User: The target is a STAS domain-containing protein from Trebonia sp.

Target sequence: MNTDPPSTGSDSLAFSVSREAGYAVLSVAGNIDTGTEQRFRDALASVLAHGAPRIVVDLSRVAFMSSAGVGVLMGVRRVLADAGGSLVLASPHGEVAQVLSITGVAEVIPVAASVADAVAALGS

Starting nanobody, numbered sequentially: QVQLVETGGGLVQPGGSLRLSCTASGFTLSNNALTWYRQAPGKQRELVAVIGSYDGSTNYTDSVRGRFTISRDNTKNMVYLQMNSLKPEDTAVYYCNVFGSDSWGQGTQVTVSS

A model of the two together, with the target as the first chain:
Amino acid sequence: MNTDPPSTGSDSLAFSVSREAGYAVLSVAGNIDTGTEQRFRDALASVLAHGAPRIVVDLSRVAFMSSAGVGVLMGVRRVLADAGGSLVLASPHGEVAQVLSITGVAEVIPVAASVADAVAALGS
Amino acid sequence: QVQLVETGGGLVQPGGSLRLSCTASGFTLSNNALTWYRQAPGKQRELVAVIGSYDGSTNYTDSVRGRFTISRDNTKNMVYLQMNSLKPEDTAVYYCNVFGSDSWGQGTQVTVSS
Repeated sequence: MNTDPPSTGSDSLAFSVSREAGYAVLSVAGNIDTGTEQRFRDALASVLAHGAPRIVVDLSRVAFMSSAGVGVLMGVRRVLADAGGSLVLASPHGEVAQVLSITGVAEVIPVAASVADAVAALGS
Repeated sequence: QVQLVETGGGLVQPGGSLRLSCTASGFTLSNNALTWYRQAPGKQRELVAVIGSYDGSTNYTDSVRGRFTISRDNTKNMVYLQMNSLKPEDTAVYYCNVFGSDSWGQGTQVTVSS
């Protein structure tokens, strides 16, 4: 890889999944933009295909989110709601937190300061 | 131009089976996660099944688990929903969709009635 580690490297988007009873945490590192939107969508679909429709997306290592990423989150929220589940976002920061606020995502998808708080919010 | 087309619906007696098909023109389904939804008269559209993009993992809403099977055939660019042991409660218009998309086709009607 010819880029610095994640300032969230212009050429990669990385995921890891922690599965628990009744929910999963998808941890994301990198930039969520038009070029990575498909991979972000695919990661969320995989989480749903392997477990309960209750998902936390950990954004603590996401440096950038474009309107394409917002679109993915809104579409996935609808899918999870239609499956009787829910979506909660954890630990957005910097410009990502600002994007979620300005676009109105935070009005319809719960946003928590930590993964632990996000997991608690899934129960509500 | 992307269009998803659902076919295979029809009238069937309780306990019967149908196989729904989903295909796309101008778009390759093989690297996309796909969903099936249904909408009964007067009800909200509900998720029925999902198939993942790469590993073929599947999941189902509880009311159809064990009776319905989602699958794909990448050589034919098709996604299927095999519906067995059909019940009157399964009567609905069925839609396939790319996971997370709000672009919908016309759907295919399934009617389970004696």

Reply: Every structure here is computed, and each verdict on binding comes from a prediction rather than a measurement.

User: What does Gly52Arg + Ser53Ala do in the nanobody's CDR2?

Reply: It scores far below the starting design, our reference, and has no reliable pose. Gly52 only grazes target Ala49, and Ser53 target Asp42. Arginine may be too large here, but the swaps are not separated.

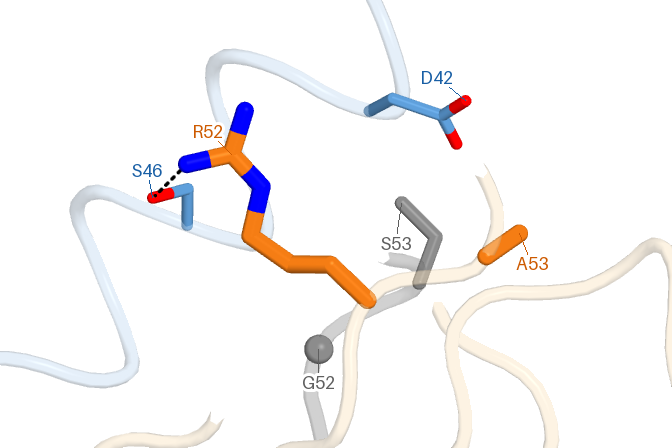
Gly52Arg + Ser53Ala near target Asp42 and Ser46, with old side chains gray, new ones orange and target residues blue. Only one of the repeated predictions is pictured each time, with dashes for its possible hydrogen bonds; the text goes by what most predictions agree on, which may be fewer bonds.

User: And Ser53Phe + Gly56Asn?

Reply: This variant falls far below the reference. Phe53 rests against target Asp42, while position 56 still makes no lasting contact. Binder Arg45 gains a salt bridge to target Asp82, but binder Tyr54 loses its hydrogen bond to Asp42, perhaps disturbed by the neighboring ring.

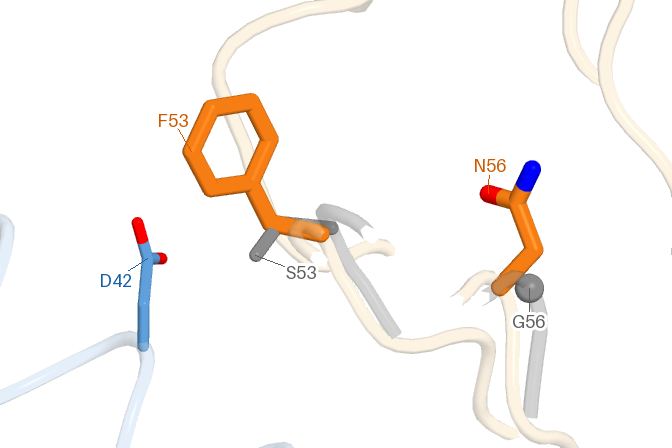
Ser53Phe + Gly56Asn with target Asp42.

User: What about Ser57Asn + Gly100Ala, which reaches into CDR3?

Reply: It scores level with the reference. Asn57 keeps serine's hydrogen bond to target His50. Where glycine only brushed the target, Ala100 packs against helical Gly75 and Val76 and bonds to Arg41 through its backbone. Binder Tyr54 and Asp55 lose their hydrogen bonds, possibly cancelling that gain.

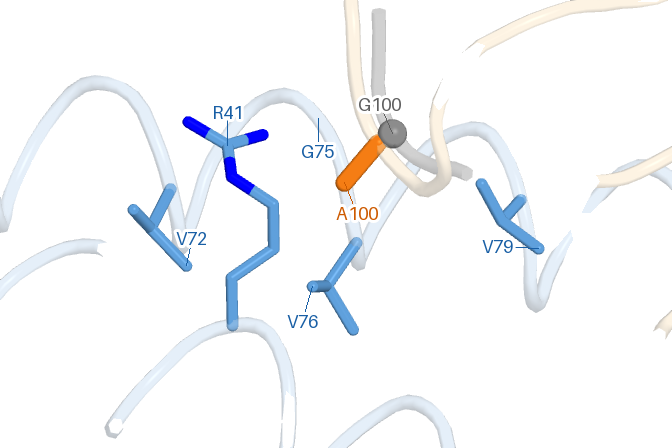
Gly100Ala with target Arg41, Gly75 and Val76.

User: How does Ser53Arg + Ser57Leu fare?

Reply: Far below the reference, with no dependable pose. Two small CDR2 side chains become large ones beside target Asp42 and His50. Arginine could in principle pair with aspartate, but crowding may prevent it.

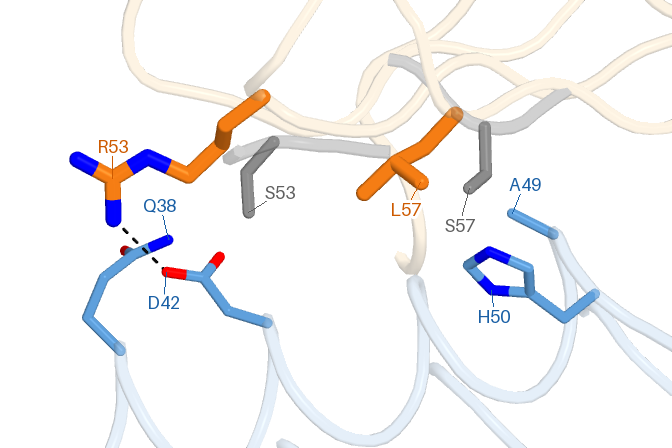
Ser53Arg + Ser57Leu near target Asp42, Ala49 and His50.

User: What happens with Gly52Ala + Gly100Ala?

Reply: It scores above the reference and replaces it. Ala52 now sits against target Ser46, and Ala100 again meets Arg41, Gly75 and Val76. Binder Asp55 gains a hydrogen bond to target Ser46, though Tyr54 loses its bond to Asp42. The added methyl groups plausibly fill shallow gaps against the helices.

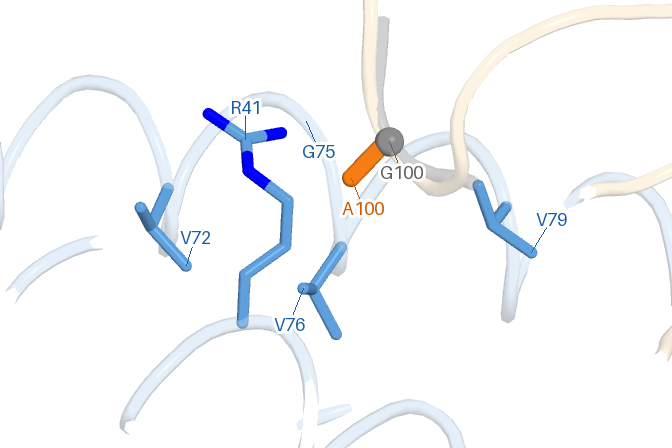
Gly100Ala beside target Arg41, Gly75 and Val76.

User: And Asn32Tyr + Ser57Ala on that background?

Reply: This pair also scores above the reference, so both swaps carry forward. In CDR1, Tyr32 lies against target Gln38, which asparagine hardly reached. Ala57 gives up the hydrogen bond to target His50 but packs against it and Ala49, suggesting that bond is dispensable. Framework Tyr37 gains a hydrogen bond to target Asp82, while binder Asn59 loses one to Gly51.

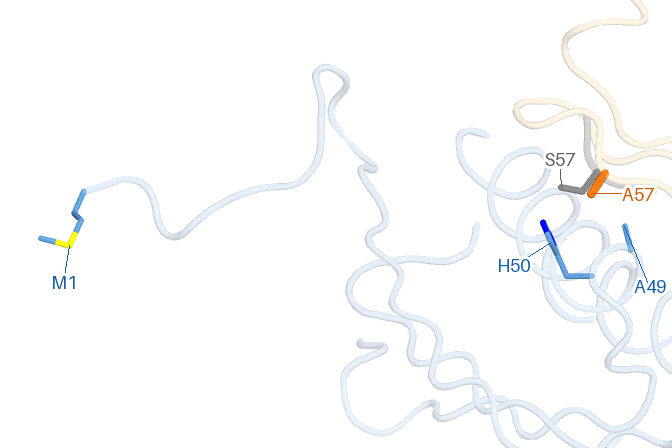
Ser57Ala with target Ala49 and His50.

User: What does Phe99Tyr + Ser101Thr do in CDR3?

Reply: The variant scores below the reference. Phe99 nestles among target Leu44, Ala45, Leu48, Val76 and Val79. Tyrosine keeps most of these and leans on Arg41, but loses Leu48, and its hydroxyl may suit this greasy patch poorly. Position 101 only skims Arg41 either way.

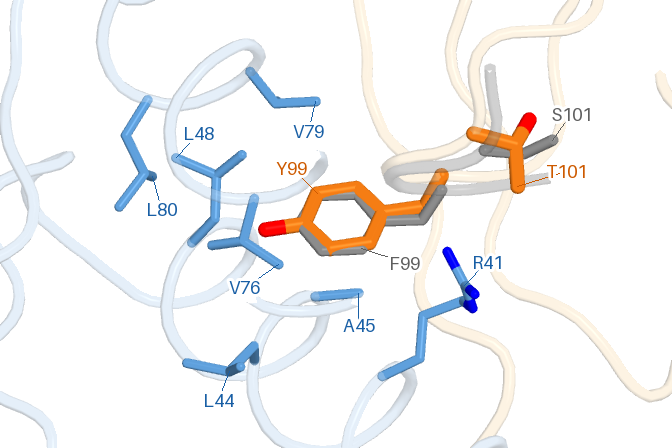
Phe99Tyr + Ser101Thr with target Leu44, Leu48, Val76 and Val79.

User: How about Asn31Ser + Ala100Ile?

Reply: That lands below the reference. Ser31 retains the backbone bond to target Gln38. Ile100 extends to target Val72 and Val79, but both it and Phe99 lose their backbone bonds to Arg41, and binder Tyr32 leaves Gln38. The larger side chain may push CDR3 out of place.

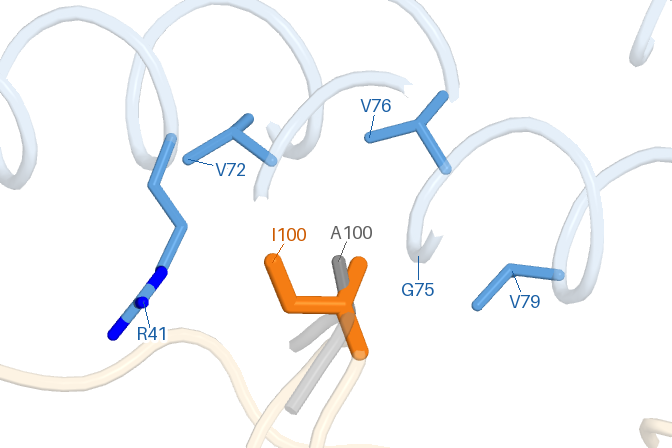
Ala100Ile among target Arg41, Val72, Val76 and Val79.

User: And Tyr32Asp + Asn59Gly?

Reply: It roughly ties the reference, which stays. Asp32 scarcely reaches target Gln38, and Gly59 gives up asparagine's hydrogen bond to the target Leu48 backbone and its packing on Ala49. Binder Ala52 picks up target Ala45, but the contacts do not really explain why the losses cost so little.

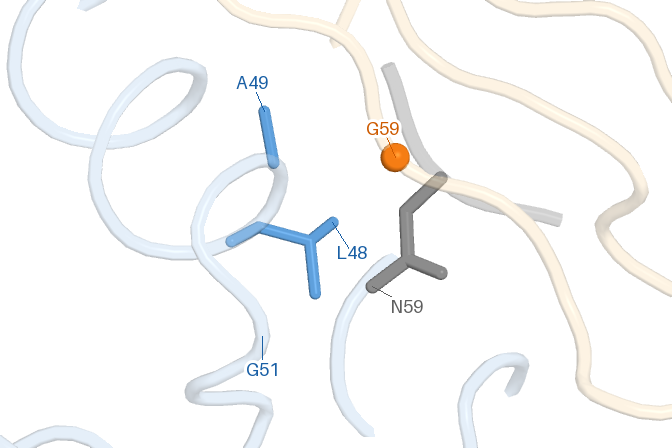
Asn59Gly near target Leu48, Ala49 and Gly51.

User: What comes of Tyr32Trp + Ala100Ser?

Reply: The score drops far below the reference. Trp32 packs on target Arg41 instead of Gln38. Ser100 still hydrogen-bonds to Arg41 and touches Gly75 and Val76. A hydroxyl beside this nonpolar surface could be costly, as could the shifted ring, but neither is tested alone.

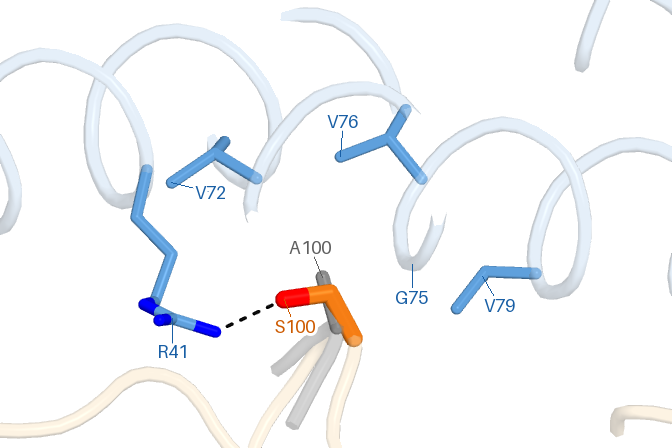
Ala100Ser with target Arg41, Gly75 and Val76.

User: What about Leu34Met + Ser53Ile?

Reply: It scores above the reference and becomes the new one. Ile53 trades serine's hydrogen bond to target Asp42 for packing against it. Position 34 has no stable target contact before or after, so any effect there is probably indirect. Framework Leu47 gains a backbone bond to target Asp82 as Tyr37 loses its hydrogen bond there. Binder Asn59 regains target Gly51, while Phe99 slips off Leu48.

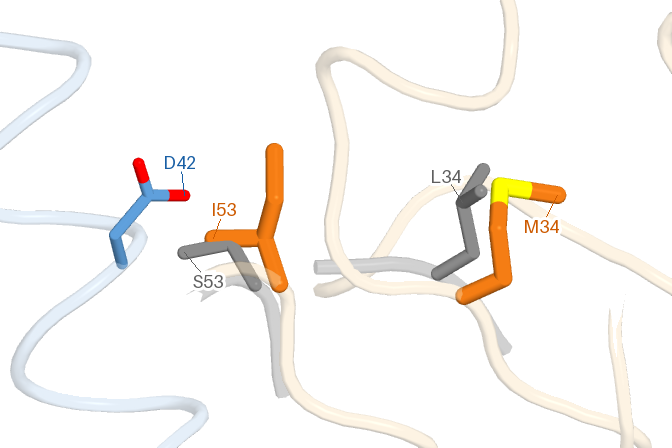
Leu34Met + Ser53Ile with target Asp42.

User: How does Asn31Asp + Tyr32Ile do?

Reply: It comes in below the reference. Position 31 remains at the fringe of target Gln38, and Ile32 loses the contact tyrosine made there. Since the earlier Asp32 variant held level, that loss may not be the whole explanation.

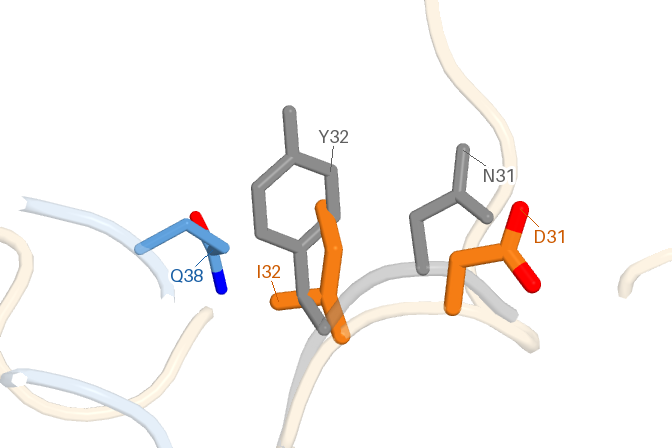
Asn31Asp + Tyr32Ile near target Gln38.

User: And Asn31Leu + Tyr54Trp?

Reply: This one scores far below the reference. Leu31 gains a backbone bond to target Gln38, and Trp54 spreads beyond target Asp42 to Phe15 and Ala43. The interface looks fuller, so the contacts do not account for the drop.

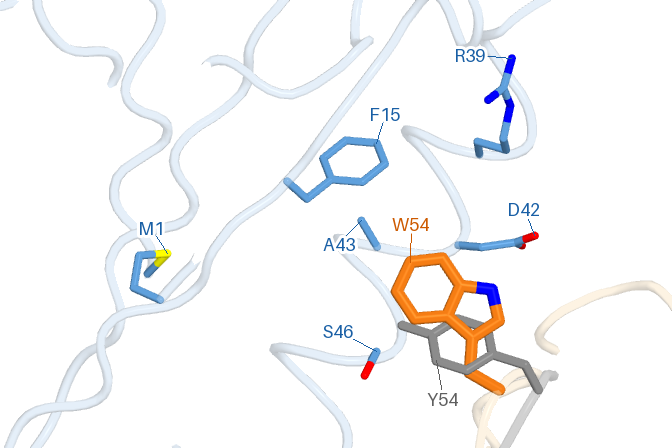
Tyr54Trp with target Phe15, Asp42 and Ala43.

User: What does Tyr54Lys + Phe99Leu give?

Reply: A score far below the reference, and no trustworthy pose. Two aromatic rings go at once, one from target Asp42 and one from the nonpolar patch between the helices. Leucine may fill that patch less well than phenylalanine.

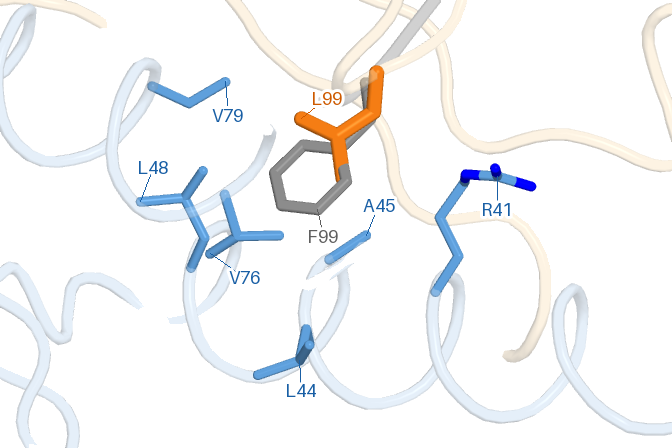
Phe99Leu near target Leu44, Ala45, Val76 and Val79.

User: What about Tyr54Pro + Gly56Asp?

Reply: It scores about even with the reference and is not kept. Pro54 loses tyrosine's packing on target Asp42, and Asp56, like glycine, stays clear of the target. The ring at 54 therefore seems dispensable, at least in this pairing.

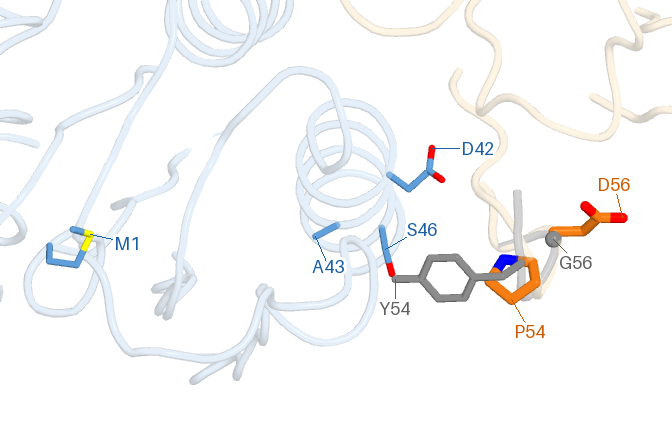
Tyr54Pro + Gly56Asp near target Asp42 and Ser46.

User: And Ala33Tyr + Asp55Leu?

Reply: The variant sits far below the reference, without a credible pose. Ala33 in CDR1 lies just off target Asp42 and Ala45, where a ring may not fit. Leucine also cannot replace Asp55's side-chain hydrogen bond to target His50.

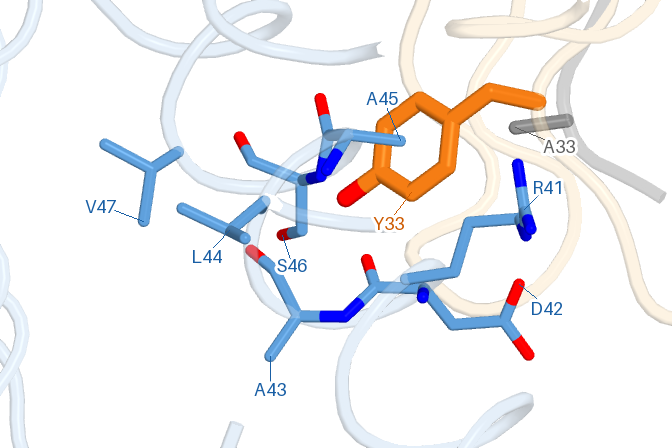
Ala33Tyr, laid onto the earlier design's pose, with target Asp42 and Ala45.

User: How does Ala33Tyr + Phe99Tyr compare?

Reply: It too scores far below the reference, and its placement is uncertain. Tyr99 still gave a pose in an earlier variant, whereas neither Tyr33 variant does. That points tentatively to crowding between position 33 and the target helix.

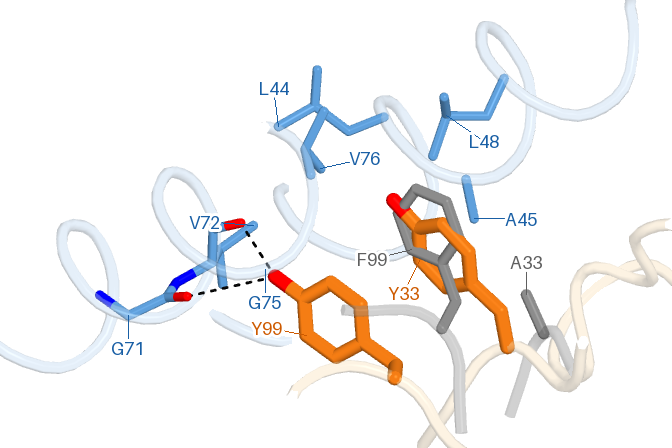
Ala33Tyr + Phe99Tyr near target Leu44, Ala45 and Val76.

User: What happens with Tyr54Trp + Phe99Arg?

Reply: It ends up far below the reference, with no settled pose. Trp54 already appeared in a poor variant, and Arg99 would put a positive charge among target Leu44, Val76 and Val79, close to the like-charged Arg41. Either could contribute.

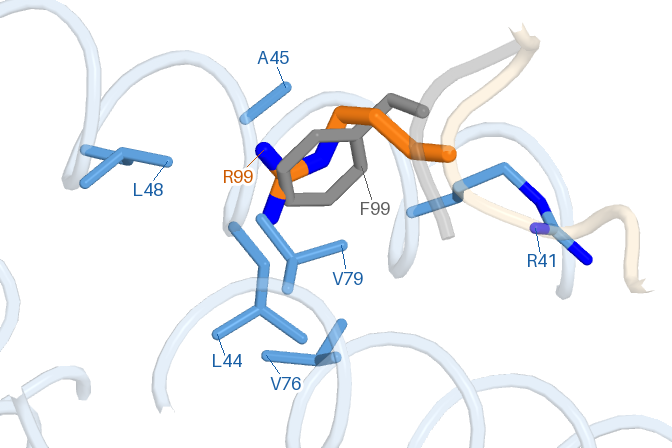
Phe99Arg, laid onto the earlier design's pose, with target Arg41, Leu44 and Val79.

User: And Thr58Leu + Ala100Ile?

Reply: Far below the reference, again lacking a reliable pose. Thr58 in CDR2 only brushes target Ala49, while Ala100 fits against target Gly75 and Val76. Both Ile100 variants lose ground, consistent with limited room there, though Leu58 may share the blame.

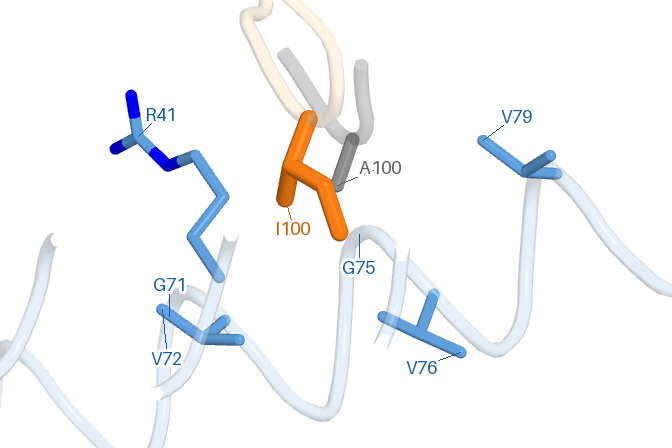
Ala100Ile near target Arg41, Gly75 and Val76.

User: Which design comes out best overall?

Reply: The one carrying Asn32Tyr + Leu34Met + Gly52Ala + Ser53Ile + Ser57Ala + Gly100Ala. It scores far above the start, with a confidently predicted interface.

Its sequence: QVQLVETGGGLVQPGGSLRLSCTASGFTLSNYAMTWYRQAPGKQRELVAVIAIYDGATNYTDSVRGRFTISRDNTKNMVYLQMNSLKPEDTAVYYCNVFASDSWGQGTQVTVSS

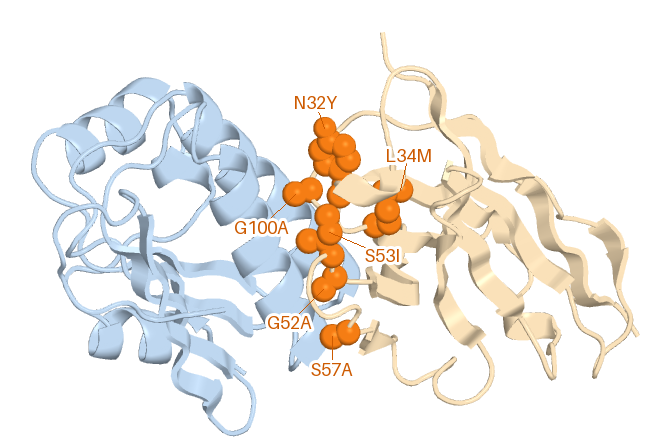
The final complex, with the target pale blue, the binder pale orange and side chains that differ from the start as orange spheres.

User: What does this target want from a binder?

Reply: The predictions favor close, mostly nonpolar packing against its helices. In CDR3, that means Phe99 among target Leu44, Ala45, Val76 and Val79, and a small Ala100 against Gly75 and Val76, with both backbones bonding to Arg41.

In CDR2, they favor alanine at 52 and 57, Ile53 against target Asp42, Val50 against Leu48 and Ala49, and a polar Asp55 bonding to His50. Framework Tyr37 and Leu47 cover target Asp82. Binder Tyr32, Tyr54 and Asn59 also make contacts, but each can be replaced in some pairing without an evident cost.

The predictions disfavor large residues at binder positions 33, 52 and 100, phenylalanine or arginine at 53, tryptophan at 32 or 54, serine at 100, and replacing Phe99. Because every swap comes with a partner, these preferences for single positions remain inferences.